# Nanobody design against a carboxypeptidase regulatory-like domain

The target is a carboxypeptidase regulatory-like domain-containing protein from an Actinomycetes bacterium.

Target sequence: MRKVSLALAAALFLVSGAQATPVASGLHGIVTRGPIVPVCVAEQPCTAPAKNTTLLFSRNGQVIARTKTDLAGRYHLRLRPGTYGVSLTTRLRIGRGLEPDHVGVRAGHYARFDFSIDTGIR

Its site is mostly loops, with a few strand residues, and mixes hydrophobic and polar side chains. The binder is a nanobody, and the starting design has no convincing placement on the target.

Starting design: QVQLVESGGGLVQAGGSLRLSCAASGSISGLAFYGWYRQAPGKERELVAAIILIIGYTYYADSVKGRFTISRDNAKNTVYLQMNSLKPEDTAVYYCAAFDVADNRFYWGQGTQVTVSS

Computed backbone of the complex, before any changes:
Amino acid sequence: MRKVSLALAAALFLVSGAQATPVASGLHGIVTRGPIVPVCVAEQPCTAPAKNTTLLFSRNGQVIARTKTDLAGRYHLRLRPGTYGVSLTTRLRIGRGLEPDHVGVRAGHYARFDFSIDTGIR
Amino acid sequence: QVQLVESGGGLVQAGGSLRLSCAASGSISGLAFYGWYRQAPGKERELVAAIILIIGYTYYADSVKGRFTISRDNAKNTVYLQMNSLKPEDTAVYYCAAFDVADNRFYWGQGTQVTVSS
């Protein structure tokens, strides 16, 4: 029963709503952090990529998904359509932290959405 | 991953001078700046001077400009604050601070007391 049904179910049955089909919607983008210096001047970048940073996506107070940025601050993930709260694994002791703290995911869209982390450096 | 140790504080008469030192150790290659902050009793901690490491830009608060000089010895990984023409209102705990971009952390020393008597 697993032999032909498994192969056929992946093609026929699971397409109709089963979890074997990849989610078509999601987000990708860049996370930056700043300011990284207390005074911003023209020759000095005031922000940097937020590398190796985990983003938590939540709904109704529950973490639904997570993603981690690369060395250039890039992230990507697939999410079902809806509005998500977005947070870091560690609350910052100073600054306003991750901005924005929420994001909408549209059906059929793998959209670019960038975040920033306010470091609180003044 | 960064340790900052201040030294050089003490008691000095108005008009006198002190030189503060901040020895940095650990994984310091990712630091964006060194800063000297101070906190007087009942007041918020304030930036006094900073040096932005990539470009060597120095900044001074208006209250200390012309009297204080921040400098750096790269060979010793040490930052200095030369404080001249000291006034009683310069009395505070002075803190060395740095921000490491690599780990997204703000590091502080334990502070050194500067007391300027009339």
């Amino acid at each position: 029963m697993r032999k032909v049904s498994l192969a056929l179910a992946a093609a026929l049955f699971l397409v109709s709503g089963a979890q074997a089909t990849p989610v078509a919607s999601g987000l990708h983008g860049i996370v930056t952090r700043g300011p990284i210096v207390p005074v911003c001047v023209a020759e000095q970048p005031c922000t940097a990529p937020a590398k190796n940073t985990t983003l938590l996506f939540s709904r109704n107070g529950q973490v639904i998904a997570r993603t981690k940025t690369d060395l250039a601050g890039r992230y990507h993930l697939r999410l079902r359509p809806g509005t998500y709260g977005v947070s870091l694994t560690t609350r910052l002791r100073i600054g306003r932290g991750l901005e924005p703290d929420h994001v909408g995911v549209r059906a059929g869209h793998y959209a670019r959405f960038d975040f920033s982390i306010d470091t609180g450096i003044r | 991953q960064v340790q900052l140790v201040e030294s050089g504080g003490g008691l000095v008469q108005a008009g006198g001078s002190l030189r503060l030192s901040c020895a940095a150790s650990g994984s310091i290659s990712g630091l964006a700046f060194y800063g000297w902050y101070r906190q007087a009793p009942g007041k918020e901690r304030e930036l006094v001077a900073a040096i932005i490491l990539i470009i060597g830009y120095t900044y001074y608060a208006d209250s200390v400009k012309g009297r204080f000089t921040i400098s750096r010895d790269n060979a010793k990984n040490t930052v200095y604050l030369q404080m001249n023409s000291l006034k009683p209102e310069d009395t505070a705990v002075y803190y060395c601070a740095a921000f490491d971009v690599a780990d997204n952390r703000f590091y502080w020393g334990q502070g050194t007391q500067v007391t300027v008597s009339s």

All structures and binding effects here are computed predictions, not measurements. Numbering is sequential along each chain, without an antibody scheme. Every swap is in the binder, and each trial builds on the running best, initially the starting design.

## Trial 1

What do F33Y in CDR1, I55L in CDR2, and D100S and N104D in CDR3 do? The variant is inferior by the score. Neither it nor the start docks reliably, so contacts offer no explanation.

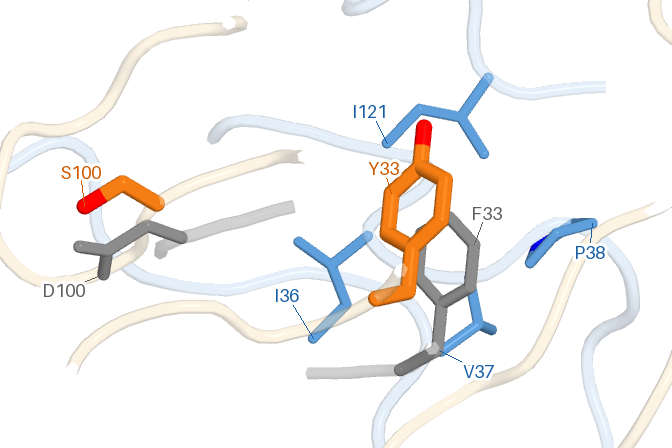
F33Y and D100S near target I36, V37, P38 and I121, with old side chains gray, new ones orange and target residues blue. Dashes in these pictures mark polar contacts in a single prediction; the text goes by what most predictions agree on, which may be fewer bonds.

## Trial 2

How do I52F and Y57W in CDR2 fare with N104V and F106W in CDR3? By the score, they are inferior to the start. Despite the added aromatic surface, no dependable binding arrangement emerges.

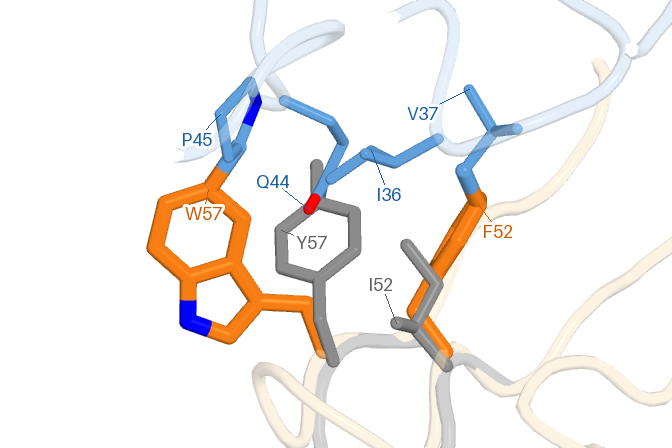
Y57W and I52F near target I36, V37, Q44 and P45, with the old binder overlaid on the new pose.

## Trial 3

What follows from Y57L, Y59V, V101Q and R105W? The score is about level, and the start remains the running best. Two CDR2 rings become aliphatic and CDR3 loses a positive charge, but placement stays uncertain.

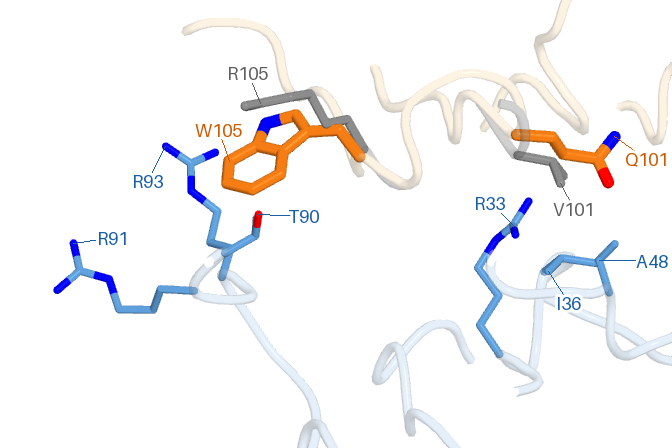
V101Q and R105W near target R33, I36, A48 and R93.

## Trial 4

What about F33Q, Y59F, V101E and N104Y? This set is inferior by the score. Two hydrophobic side chains turn polar, though with docking unresolved, no single swap can be blamed.

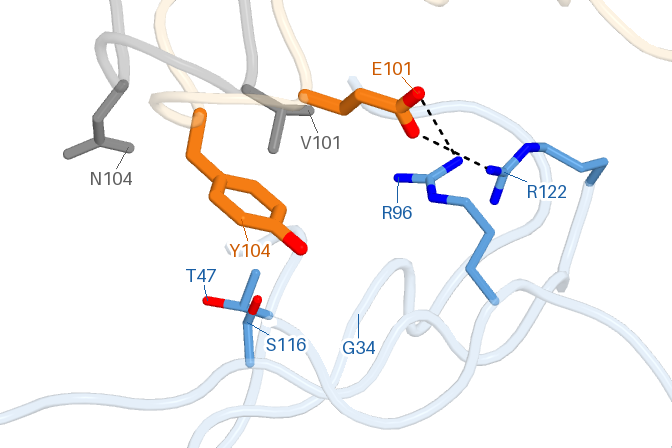
N104Y and V101E near target G34, T47, R96 and R122, with the old binder overlaid on the new pose.

## Trial 5

How does the binder respond to F33I, I55V, F99Y and N104D? The score rates it inferior to the start. All three CDRs change, yet there are still no trustworthy contacts to interpret.

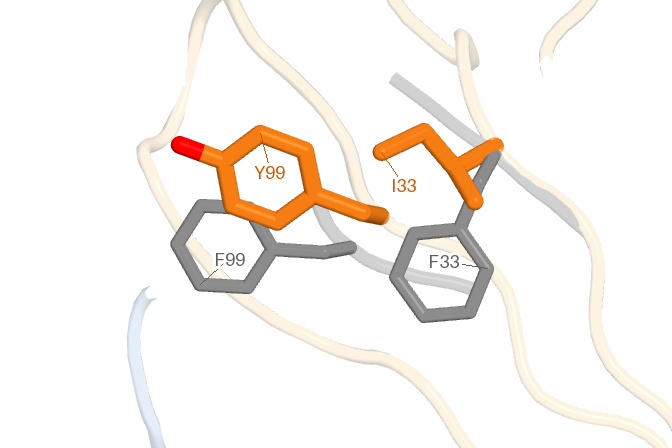
F33I and F99Y, with the old binder overlaid on the new pose and no target residue close enough to draw.

## Trial 6

What happens with I52Y, I54V and N104Q? The design is superior by the score and becomes the running best.

A defined interface appears. Binder Y52 lies against target V37, P38, V39, V41 and Q44 and hydrogen-bonds to the V39 backbone. Tyrosine plausibly suits this loop by offering a ring for its hydrophobic side chains and a hydroxyl for its exposed backbone. Binder V54 touches target Q44. Binder Q104 rests on target R33 and hydrogen-bonds to it and to the target's K51 backbone. The three swaps arrive together, so their shares are not separated here.

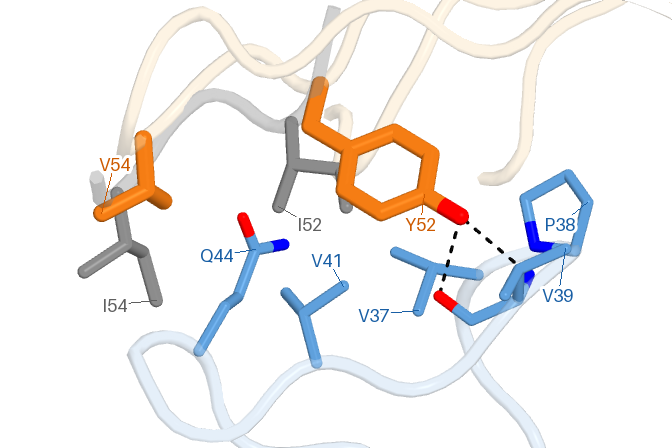
I52Y and I54V near target V37, P38, V39, V41 and Q44.

## Trial 7

What does Y52V do alone? It is far inferior by the score. Valine has neither the ring that covered the target's V37–V41 stretch nor a side-chain hydrogen-bonding group, and the binder loses its reliable placement. This suggests that binder Y52 anchors the interface.

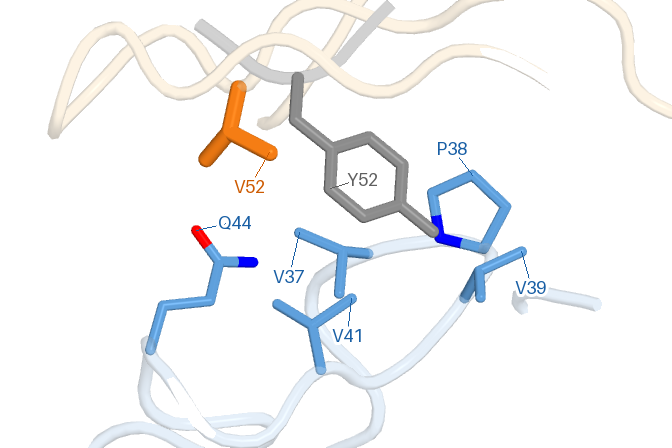
Y52V near target V37, P38, V39, V41 and Q44.

## Trial 8

How does Y59S compare? By the score it is inferior. Binder Y59, in CDR2, leans on target V39, and with serine the docking becomes uncertain. Serine keeps a hydroxyl, so the ring's bulk and reach are probably what count.

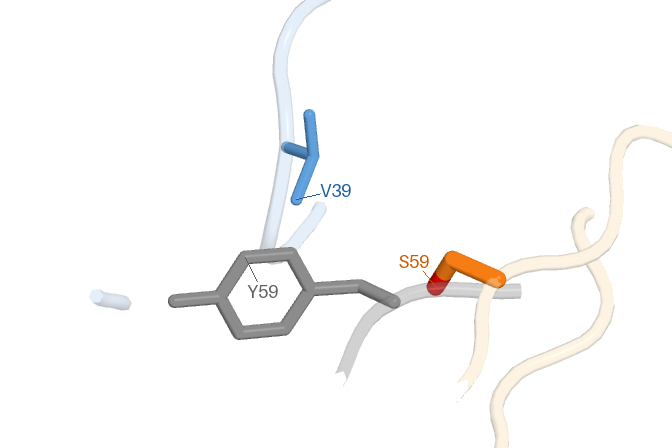
Y59S near target V39.

## Trial 9

What comes of F99H in CDR3? This swap is far superior by the score and joins the running best.

Phenylalanine sat against target I36 and I121. Histidine keeps both contacts and adds hydrogen bonds to target R33 and the I36 backbone. A compact ring with nitrogens appears to fit a spot where hydrophobic and polar groups meet. Elsewhere, binder Q104 now bonds to target R33 through its backbone instead of its side chain, while binder Y52 leaves target Q44 and binder I55 leaves target E43.

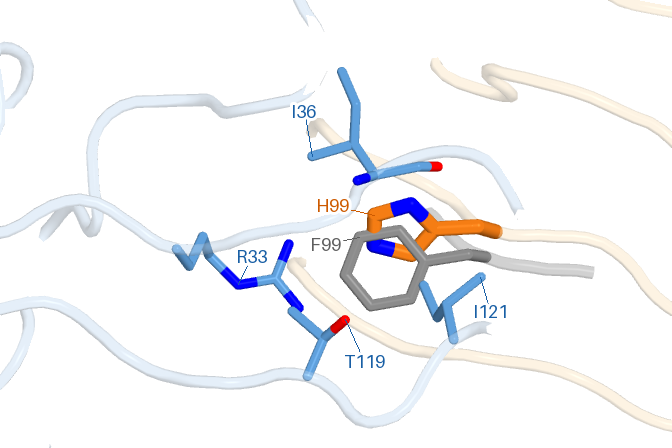
F99H near target R33, I36, T119 and I121.

## Trial 10

What is the effect of Y52H, Y57H and H99Y? The score finds the trio far inferior, and the binder no longer settles reliably. Every position keeps a ring, but the hydrogen-bonding groups of binder Y52 and H99 move, and binder Y57, which covered target V41, shrinks. Aromatic character alone seems insufficient.

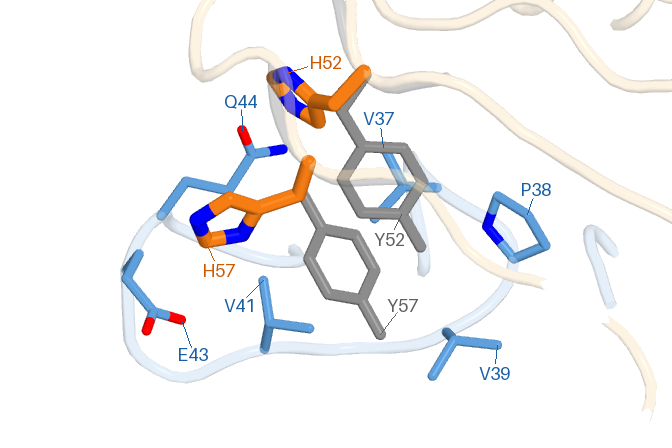
Y52H and Y57H near target V37, P38, V39, V41 and E43, with the variant overlaid on the earlier pose.

## Trial 11

Where do A50T, V101I, A102V and F106H lead? The result is far inferior by the score, with no dependable placement. Beforehand, binder A50 grazed target P38, binder V101 and F106 met target I36 and I121 respectively, and binder A102's backbone bonded to target K51. Branched replacements for the alanines may crowd the interface, or histidine may suit target I121 poorly; the trial cannot say which.

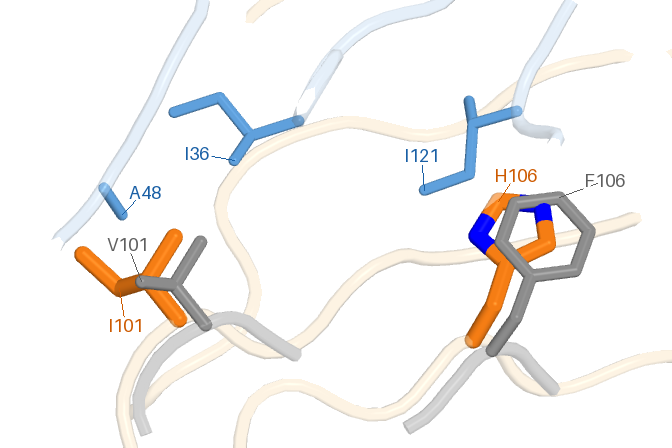
V101I and F106H near target I36, A48 and I121, with the variant overlaid on the earlier pose.

## Trial 12

How do Y34I, Y57R, V101L and F106L perform? Together they are superior by the score, and all four enter the running best.

Binder R57 keeps tyrosine's contact with target V41 and adds a salt bridge to target E43. The leucines at binder positions 101 and 106 preserve the contacts with target I36 and I121. Binder position 34 has no consistent target contact before or after, while the binder's framework Y37 now meets target R122. The salt bridge is a plausible contributor, but no swap is isolated.

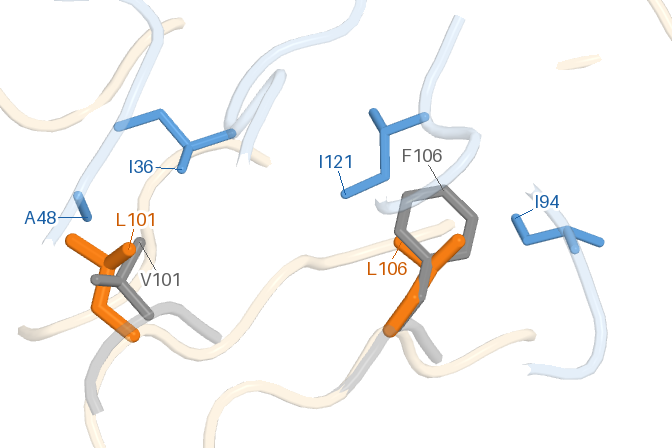
V101L and F106L near target I36, A48, I94 and I121.

## Trial 13

What do Y52I, H99R, Q104G and L106M bring? By the score, the combination is far inferior. Three hydrogen-bonding side chains are replaced at once, along with the leucine facing target I121, and docking becomes unreliable. The cause cannot be assigned from this trial.

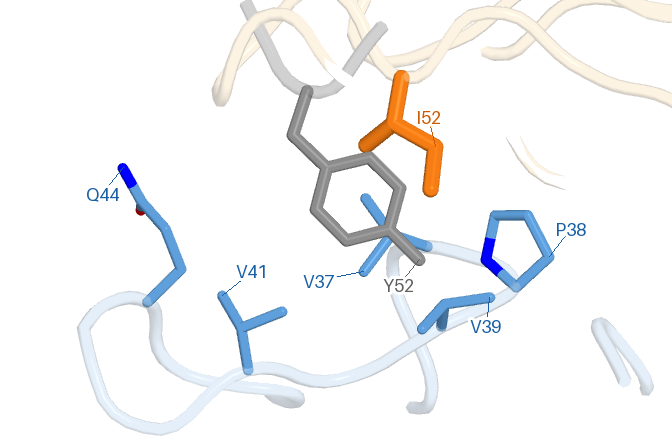
Y52I near target V37, P38, V39, V41 and Q44.

## Trial 14

What about Y52I and Q104G with F33Y? This variant is also far inferior by the score.

It does stay docked. Binder Y33 meets target V37, P38 and I121 just as phenylalanine did. Binder I52 touches target V37 and Q44 but loses P38, V41 and the bond to the V39 backbone. Binder G104 only brushes target R33. Binder L101 gains a backbone bond to target R33, while binder Y37 and I55 lose target R122 and Q44 respectively. The thinner contacts at binder positions 52 and 104 likely account for much of the decline.

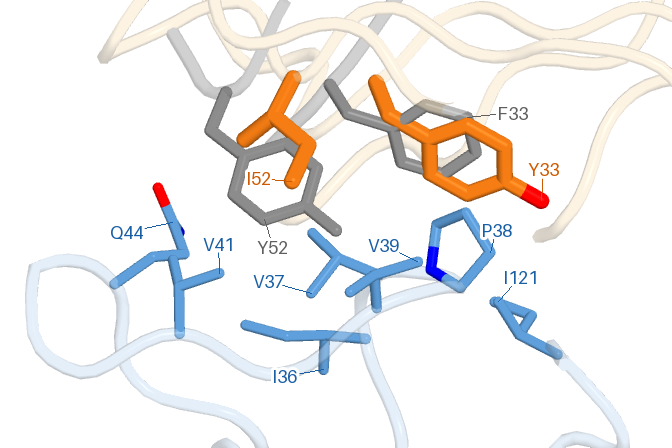
Y52I and F33Y near target I36, V37, P38, V39, V41 and I121.

## Trial 15

What does Q104G do by itself? It is inferior by the score. Glutamine lay against target R33 and K51 and hydrogen-bonded to both, whereas glycine hardly reaches R33. Even the bond from the binder's backbone disappears, perhaps because glycine loosens CDR3. The drop is smaller than in trial 14, implying that the other swaps there add a cost.

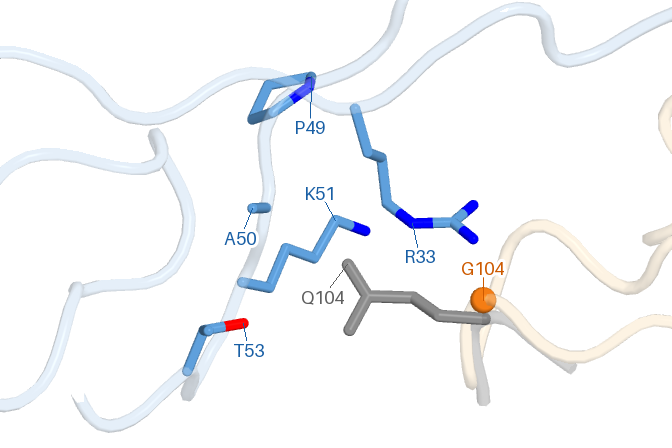
Q104G near target R33, P49, A50, K51 and T53.

## Trial 16

How does H99R fare alone? The score rates it far inferior. Histidine's bonds to target R33 and the I36 backbone give way to uncertain docking. Arginine is long and positive, so it may fit poorly beside target I36 and I121 and repel R33. This swap could by itself explain trial 13.

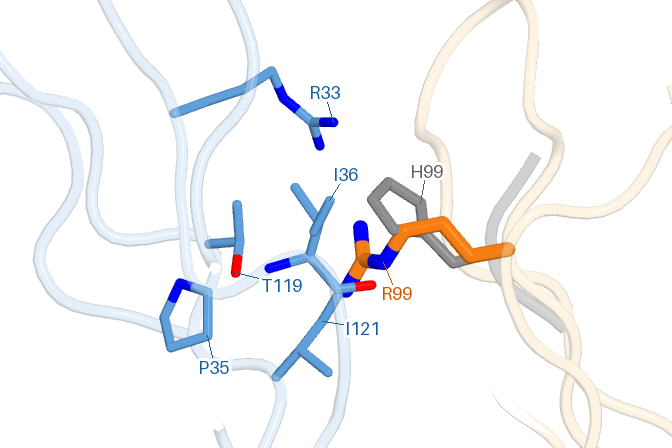
H99R near target R33, P35, I36, T119 and I121, with the variant overlaid on the earlier pose.

## Trial 17

What changes with R57K? The score is about level, and the running best keeps arginine. Lysine retains the salt bridge to target E43 but drops the contact with target V41, suggesting that the V41 contact matters little while the charge pair holds.

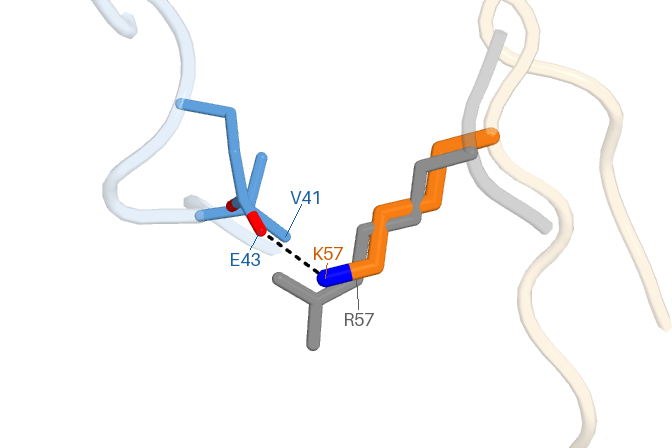
R57K near target V41 and E43.

## The final design

The overall best is the design from trial 12, carrying Y34I, I52Y, I54V, Y57R, F99H, V101L, N104Q and F106L. It is far superior to the start by the score, and its interface is predicted with confidence.

Final design: QVQLVESGGGLVQAGGSLRLSCAASGSISGLAFIGWYRQAPGKERELVAAIYLVIGRTYYADSVKGRFTISRDNAKNTVYLQMNSLKPEDTAVYYCAAHDLADQRLYWGQGTQVTVSS

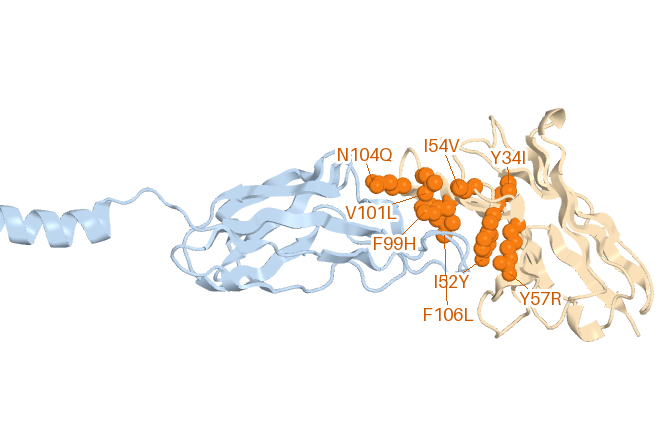
The whole final complex, with the target pale blue, the binder pale orange and side chains that differ from the start as orange spheres.

## What this target wants

The predictions favor hydrophobic cover for the target's I36–V41 loop, combined with hydrogen bonds to its backbone. Tyrosine at binder position 52 supplies both. So does histidine at binder position 99, which also engages target R33. Glutamine is favored at binder position 104, against target R33 and K51, and tyrosine at 59, against target V39.

Around these, arginine or lysine at binder position 57 pairs with target E43. Leucines at binder positions 101 and 106 cover target I36 and I121, although neither is tested alone. Binder F33 and framework L47 meet target P38, and binder Y37 hydrogen-bonds to the target's R122 backbone.

The predictions argue against valine at binder position 52, serine at 59, arginine at 99 and glycine at 104. Isoleucine or histidine at 52 and tyrosine at 99 also look unfavorable, though they appear only alongside other swaps.